Client: The target is an ABM domain-containing protein from Rhizobiaceae: MTTNTILEIAVCTVTDKPAAEEARRAAMAAVKTYPGFVSWRPLTSMDQRDMIADLVEWADKQSAEAAAAKVQADPAFAPYMAAITGVTLMQHFETQDTIRDNG

The starting binder is this nanobody: EVQLVESGGGLVQPGGSLTLSCAASGFTKPPYLIAWYRQAPGKKRELVAGVIVNGSTFYMDSVKGRFTISRDNAKNSVYLQMNSLRAEDTAVYYCAAIVFISPGTMEKYWGQGTLVTVSS

Modelled complex:
């Protein structure tokens, strides 16, 4: 039986994108040490100057929930949270079947 | 009802000092983070400094060494001490609170702002 990973997807607006991206790097350095962390893919919008996104993958639901709680006590995450001016989407998804190019 | 009220703004000469206050009320638990932002005429609102519920602080490069943020838990208040003020610090200053309403879900509450003018 396969346990599906959890993908956290956040799409946010920021006022100062370079500053937000710098704060994000500090948050990434801290979060990568959390139990069950798999990956963090930081994204920037190609079309909207004030929009960024984050794809953060966790091994399972328990790890994702524990990480969400741990962030609330972690000062390394605070500058990034403060840089966000609006949240368009913030949701956790269970991964499904993956289709890959074998060639 | 959640409220954030800024005070302490005013007119000050270049090189002067000013202390801003942000009084927080109506929260069922302490906000994770209270931060100061500022918005100069014709510019976007920008982050200035913040303090986390555990007392940790951070500052943007433009204000490091000149501004100090502190909190008084007994009064549910956060203060921004601004020293060595410059004309470029002229802005409406806002405080905001970030509250986690559940793991992975946050809300941000804004105050109404207080005007700081740095001019001769």
């Amino acid at each position: 039986m396969t346990t599906n990973t959890i993908l956290e997807i956040a799409v946010c607006t920021v006022t100062d994108k370079p500053a937000a991206e710098e704060a994000r790097r500090a948050a990434m350095a801290a979060v990568k040490t959390y139990p069950g962390f798999v990956s963090w893919r930081p994204l920037t919008s190609m079309d909207q100057r004030d929009m960024i996104a984050d794809l953060v993958e966790w091994a399972d639901k328990q790890s994702a929930e524990a990480a969400a709680a741990k962030v609330q006590a972690d000062p390394a995450f605070a500058p990034y949270m403060a840089a966000i001016t609006g949240v368009t989407l913030m949701q956790h998804f269970e991964t499904q079947d993956t289709i890959r190019d074998n060639g | 009802e959640v409220q954030l009220v800024e005070s302490g703004g005013g007119l000050v000469q270049p090189g002067g000092s000013l202390t801003l206050s942000c009084a927080a009320s109506g929260f069922t638990k302490p906000p994770y983070l209270i931060a100061w932002y500022r918005q100069a005429p014709g510019k976007k609102r920008e982050l200035v400094a913040g303090v986390i519920v555990n007392g940790s602080t951070f500052y943007m490069d433009s204000v490091k060494g000149r501004f100090t943020i502190s909190r008084d838990n007994a009064k549910n208040s956060v203060y921004l001490q601004m020293n060595s003020l410059r004309a470029e610090d002229t802005a409406v200053y806002y405080c905001a609170a970030i509250v986690f309403i559940s793991p992975g879900t946050m809300e941000k509450y804004w105050g109404q702002g207080t005007l700081v003018t740095v001019s001769s």

Consultant: Every structure and outcome here is a computed prediction, not a measurement.

Client: Numbering sequentially along each chain, the binder's CDR1 residue Leu33 rests against target Ala78 and Ala82. With threonine in its place, is binding tighter, looser or the same?

Consultant: Predicted looser, with no reliable placement of the binder. Small, polar threonine probably covers those helical alanines less well.

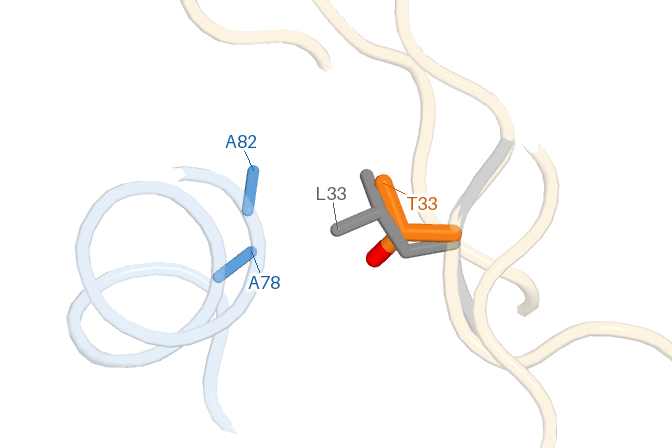
Threonine in place of binder Leu33 near target Ala78 and Ala82, with the old side chain gray, the new orange and target residues blue. Only one of the repeated predictions is pictured each time, with dashes for its possible hydrogen bonds; only those that persist from model to model count as bonds in the text.

Client: What is expected from phenylalanine in place of that leucine, plus aspartate in place of CDR3's Ser102, which grazes target Gln72?

Consultant: Likely impaired binding, so the starting design remains the current lead. No dependable structure emerges. The ring may be too bulky, but either swap could be responsible.

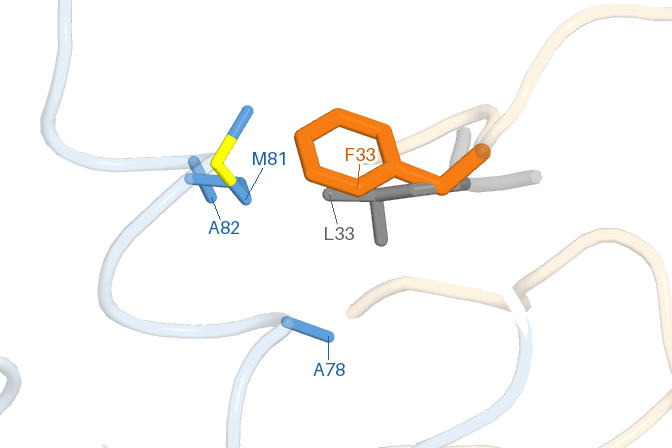
Phenylalanine in place of binder Leu33, with target Ala78, Met81 and Ala82.

Client: CDR2's Ser56 just brushes target Pro75. Does leucine in its place strengthen or weaken the complex?

Consultant: It is predicted to weaken it. The modelled arrangement is too uncertain to say why.

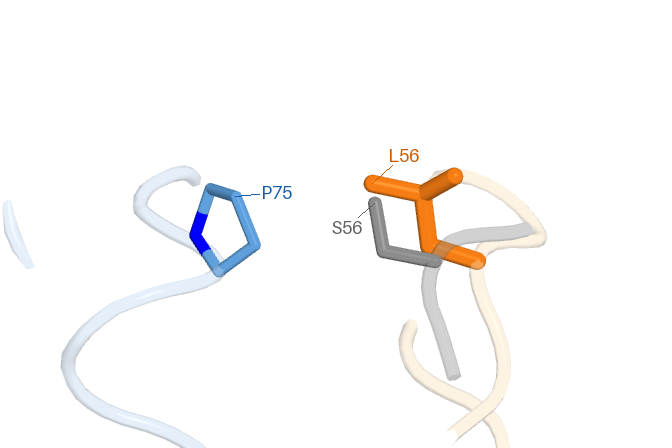
Leucine in place of binder Ser56, with target Pro75.

Client: CDR3's Gly104 scarcely reaches target Ala68 and Met90. Your verdict on isoleucine in its place?

Consultant: Tighter in the prediction, and this becomes the current lead. Isoleucine settles against target Met90 and His92, probably giving that strand nonpolar contact that glycine cannot supply.

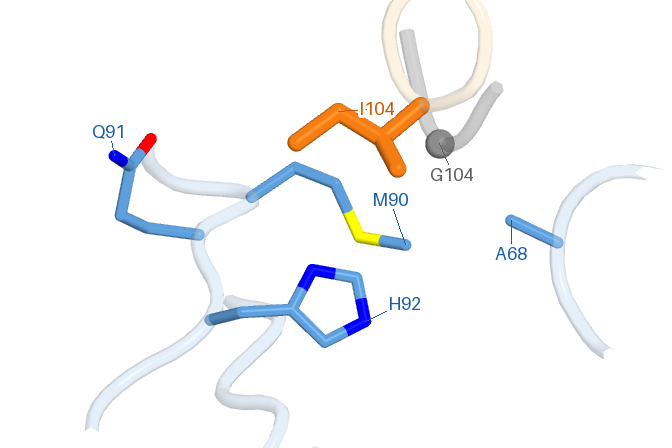
Isoleucine in place of binder Gly104, with target Ala68, Met90 and His92.

Client: CDR1's Tyr32 lies against target Gln72, Ala78 and Met81 and hydrogen-bonds to Asp74's backbone. How should histidine in its place compare?

Consultant: Likely comparable, so tyrosine stays. Histidine keeps the Gln72 and Met81 contacts and bonds to Gln72's backbone instead, while binder Asn54 gains a bond to target Ala73's backbone. Another polar ring apparently serves here.

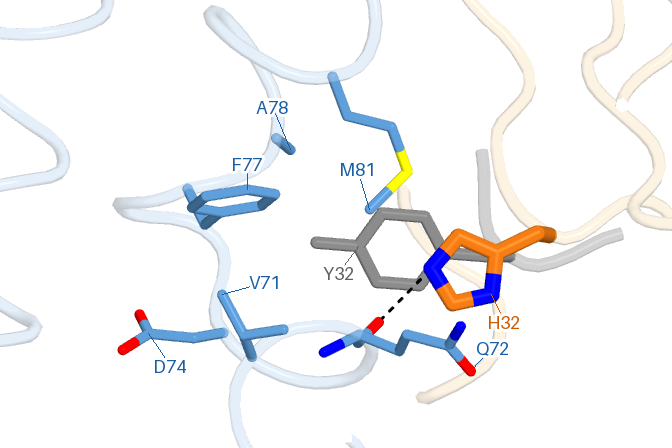
Histidine in place of binder Tyr32, with target Gln72, Asp74, Ala78 and Met81.

Client: In the current lead, CDR2's Asn54 only skims target Ala73 and Pro75. Does threonine in its place strengthen or weaken things?

Consultant: It strengthens the modelled complex and is carried forward. Threonine merely grazes Ala73, and binder Ile52 loses contact with target Ala78, so the contacts don't explain the gain.

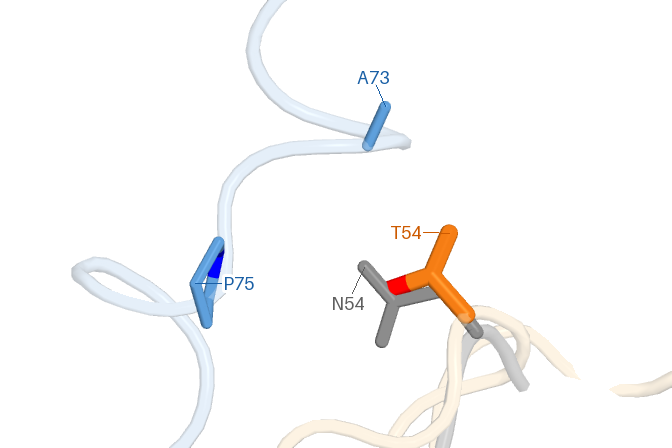
Threonine in place of binder Asn54, with target Ala73 and Pro75.

Client: And glycine in place of that Thr54, with its faint Ala73 contact: tighter, looser or the same?

Consultant: Computed to be looser, so threonine stays. Glycine makes no lasting contact, and binder Ile104 loses target His92. Extra loop flexibility may be the cost.

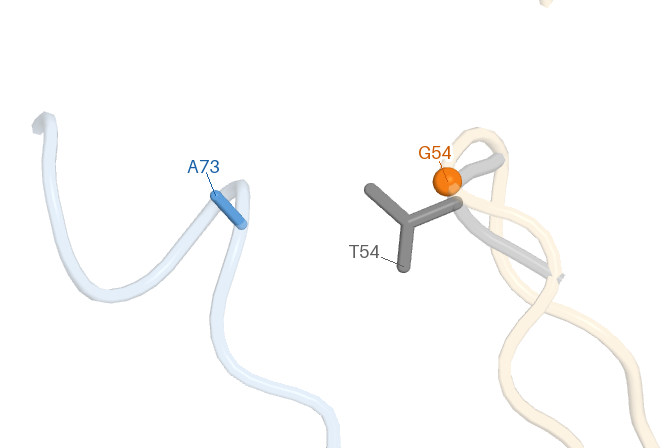
Glycine in place of binder Thr54, with target Ala73.

Client: What do you expect from isoleucine in place of Tyr32, the binder's link to target Asp74, plus histidine in place of CDR3's Ile98, which touches target Met81?

Consultant: Likely impaired relative to the current lead. Ile32 keeps target Gln72 and Met81 but loses the hydrogen bond, while His98 hardly reaches Met81 and Ala82. Either the missing bond or the thinner packing could matter.

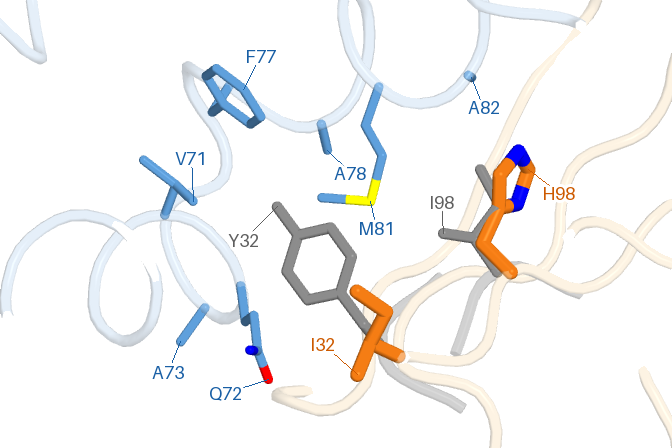
Isoleucine and histidine in place of binder Tyr32 and Ile98, with target Gln72, Ala78, Met81 and Ala82.

Client: CDR3's Lys108 hydrogen-bonds to the target backbone at Ala82 and Ile84. Does phenylalanine in its place strengthen or weaken the complex?

Consultant: Weakens it, by prediction. The ring meets target Ile84 and Val87 but cannot donate hydrogen bonds, which suggests those bonds are worth more than the new packing.

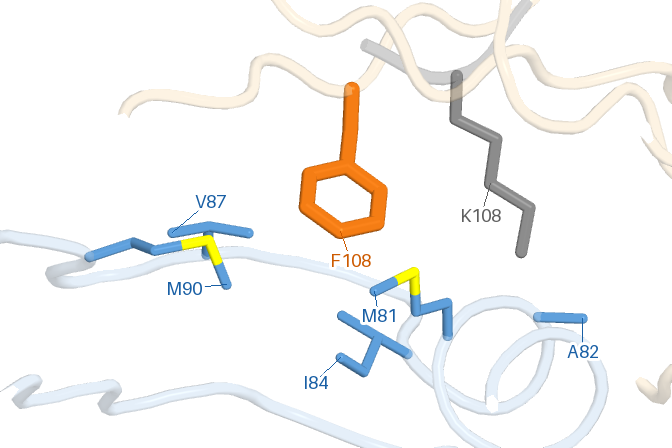
Phenylalanine in place of binder Lys108, with target Ala82, Ile84 and Val87.

Client: CDR2's Ile52 sits against target Pro75. What is the verdict on arginine in its place?

Consultant: Far looser predicted binding, with no trustworthy bound structure. A long, charged side chain probably fits poorly against that nonpolar proline.

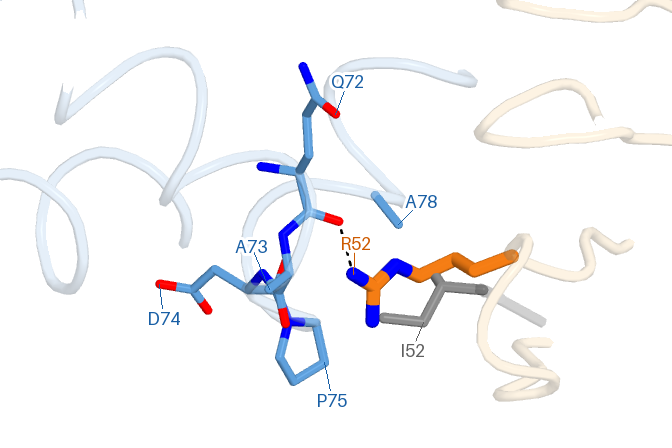
Arginine in place of binder Ile52, with target Asp74, Pro75 and Ala78.

Client: How should arginine in place of binder Tyr32 fare, given the ring's contacts with target Gln72, Asp74, Ala78 and Met81?

Consultant: Likely worse than the current lead. Arginine only brushes Gln72, and binder Met106 loses target Met81. This site seems to prefer a ring to a flexible, charged chain.

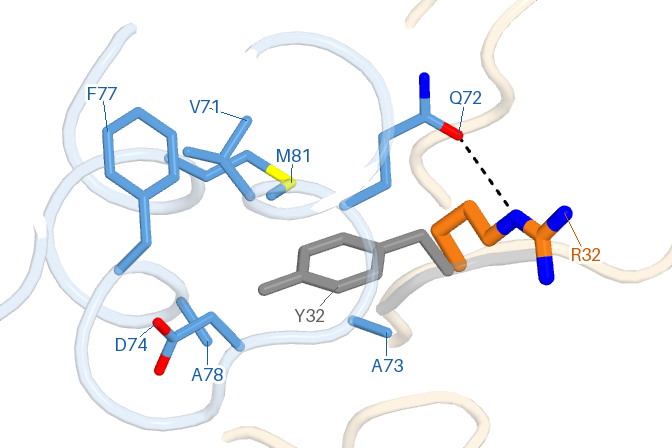
Arginine in place of binder Tyr32, with target Gln72, Asp74, Ala78 and Met81.

Client: CDR2's Phe58 contacts target Ala78 and Pro79, and CDR3's Phe100 contacts target Gln72 and Met81. With leucine in place of Phe58 and proline in place of Phe100, is the complex stronger or weaker?

Consultant: Much stronger in the prediction, making this design the current lead. Leu58 keeps both neighbors, while Pro100 holds Met81 and hydrogen-bonds to Gln72 through its backbone. The binder shifts, giving up some contacts, but its framework Lys44 gains a salt bridge to target Asp50 and its Tyr37 reaches target Thr85. Proline may brace the loop favorably, though neither swap can be credited alone.

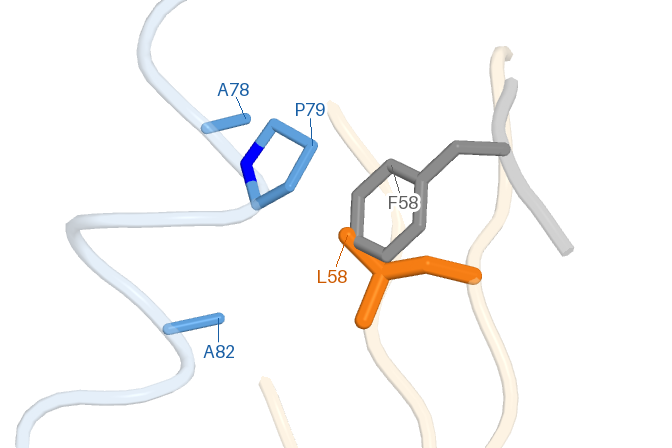
Leucine in place of binder Phe58, with target Ala78, Pro79 and Ala82.

Client: CDR3's Thr105 rests on target Met90 and His92. What is expected of phenylalanine in its place?

Consultant: Likely comparable binding, so threonine stays. The ring also reaches target Glu8, Ile9, Ala10 and Gln91, but binder Met106 loses Met90, perhaps offsetting the gain.

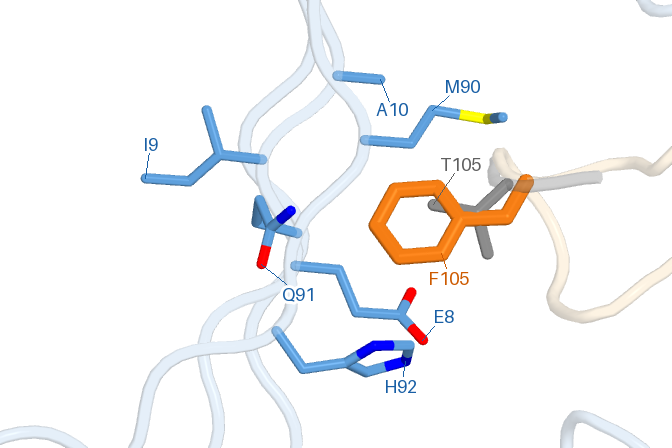
Phenylalanine in place of binder Thr105, with target Glu8, Ala10, Met90 and His92.

Client: CDR3's Met106 touches target Met81, Ile84 and Met90. Is phenylalanine in its place tighter, looser or the same?

Consultant: Predicted tighter, and it joins the current lead. The ring keeps those partners and adds target Val87, plausibly filling the hydrophobic patch more fully.

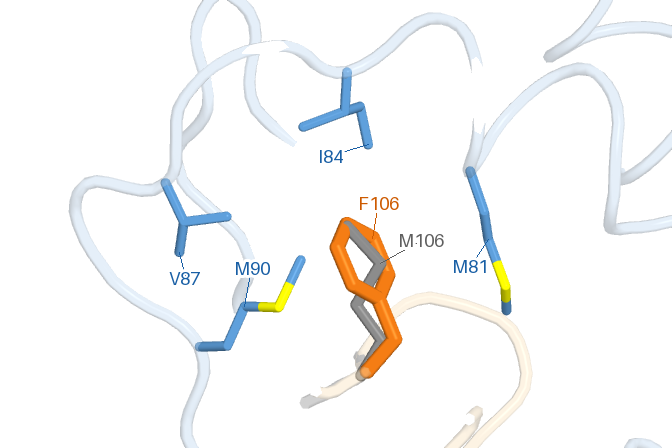
Phenylalanine in place of binder Met106, with target Met81, Ile84, Val87 and Met90.

Client: CDR3's Pro103 nestles among target Val31, Trp58, Ala67 and Phe77, and binder Lys108 bonds to target Ile84's backbone. Does glutamate in place of Pro103, with phenylalanine in place of Lys108, strengthen or weaken the complex?

Consultant: It greatly weakens the modelled complex. Glutamate bonds to Trp58 and still meets Phe77, but sits near the target's similarly negative Glu8. Phe108 only skims target Met81 and Ile84. Repulsion may contribute, though the Lys108 swap was already unfavorable alone.

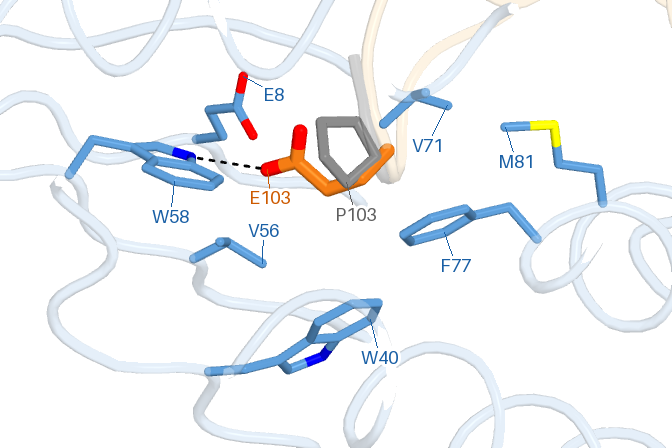
Glutamate in place of binder Pro103, with target Glu8, Trp58 and Phe77.

Client: CDR1's Lys29 lightly touches target Gln72. How should arginine in its place compare?

Consultant: Likely comparable, so lysine stays. Arginine finds no stable partner, and exchanging positive residues at the rim probably changes little.

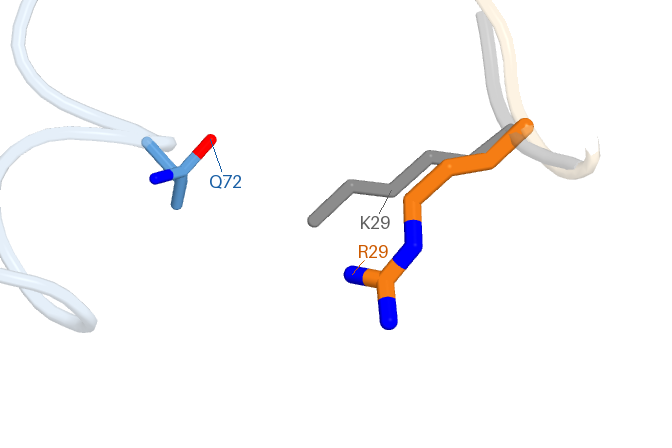
Arginine in place of binder Lys29, with target Gln72.

Client: Which design is best overall?

Consultant: The current lead, predicted to bind far better than the start: EVQLVESGGGLVQPGGSLTLSCAASGFTKPPYLIAWYRQAPGKKRELVAGVIVTGSTLYMDSVKGRFTISRDNAKNSVYLQMNSLRAEDTAVYYCAAIVPISPITFEKYWGQGTLVTVSS

It carries Thr54, Leu58, Pro100, Ile104 and Phe106, and its interface is modelled with confidence.

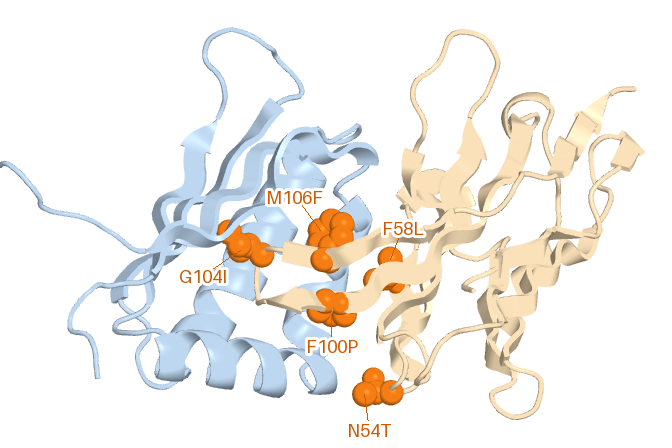
The whole final complex, with the target pale blue, the binder pale orange and side chains that differ from the start as orange spheres.

Client: What does this target want from a binder?

Consultant: The predictions favor nonpolar packing secured by hydrogen bonds to the target's backbone. Along the target's stretch from Gln72 to Ala82, that means a polar ring at binder position 32 and aliphatic side chains such as Leu33, Ile52 and Ile98, with Leu58 and Pro100 as a pair. Threonine is favored at 54, for unclear reasons.

In CDR3, they favor Pro103 against target Trp58 and Phe77, an aromatic ring at 106 between target Met81 and Met90, and isoleucine at 104, which ends up beside target Trp40 and Val56. Binder Tyr37 and Lys108 supply bonds to the target's backbone, and binder Lys44 pairs with target Asp50.

They disfavor arginine at binder positions 32 and 52, threonine at 33, glycine at 54, leucine at 56, phenylalanine at 108 and possibly negative charge at 103, near target Glu8.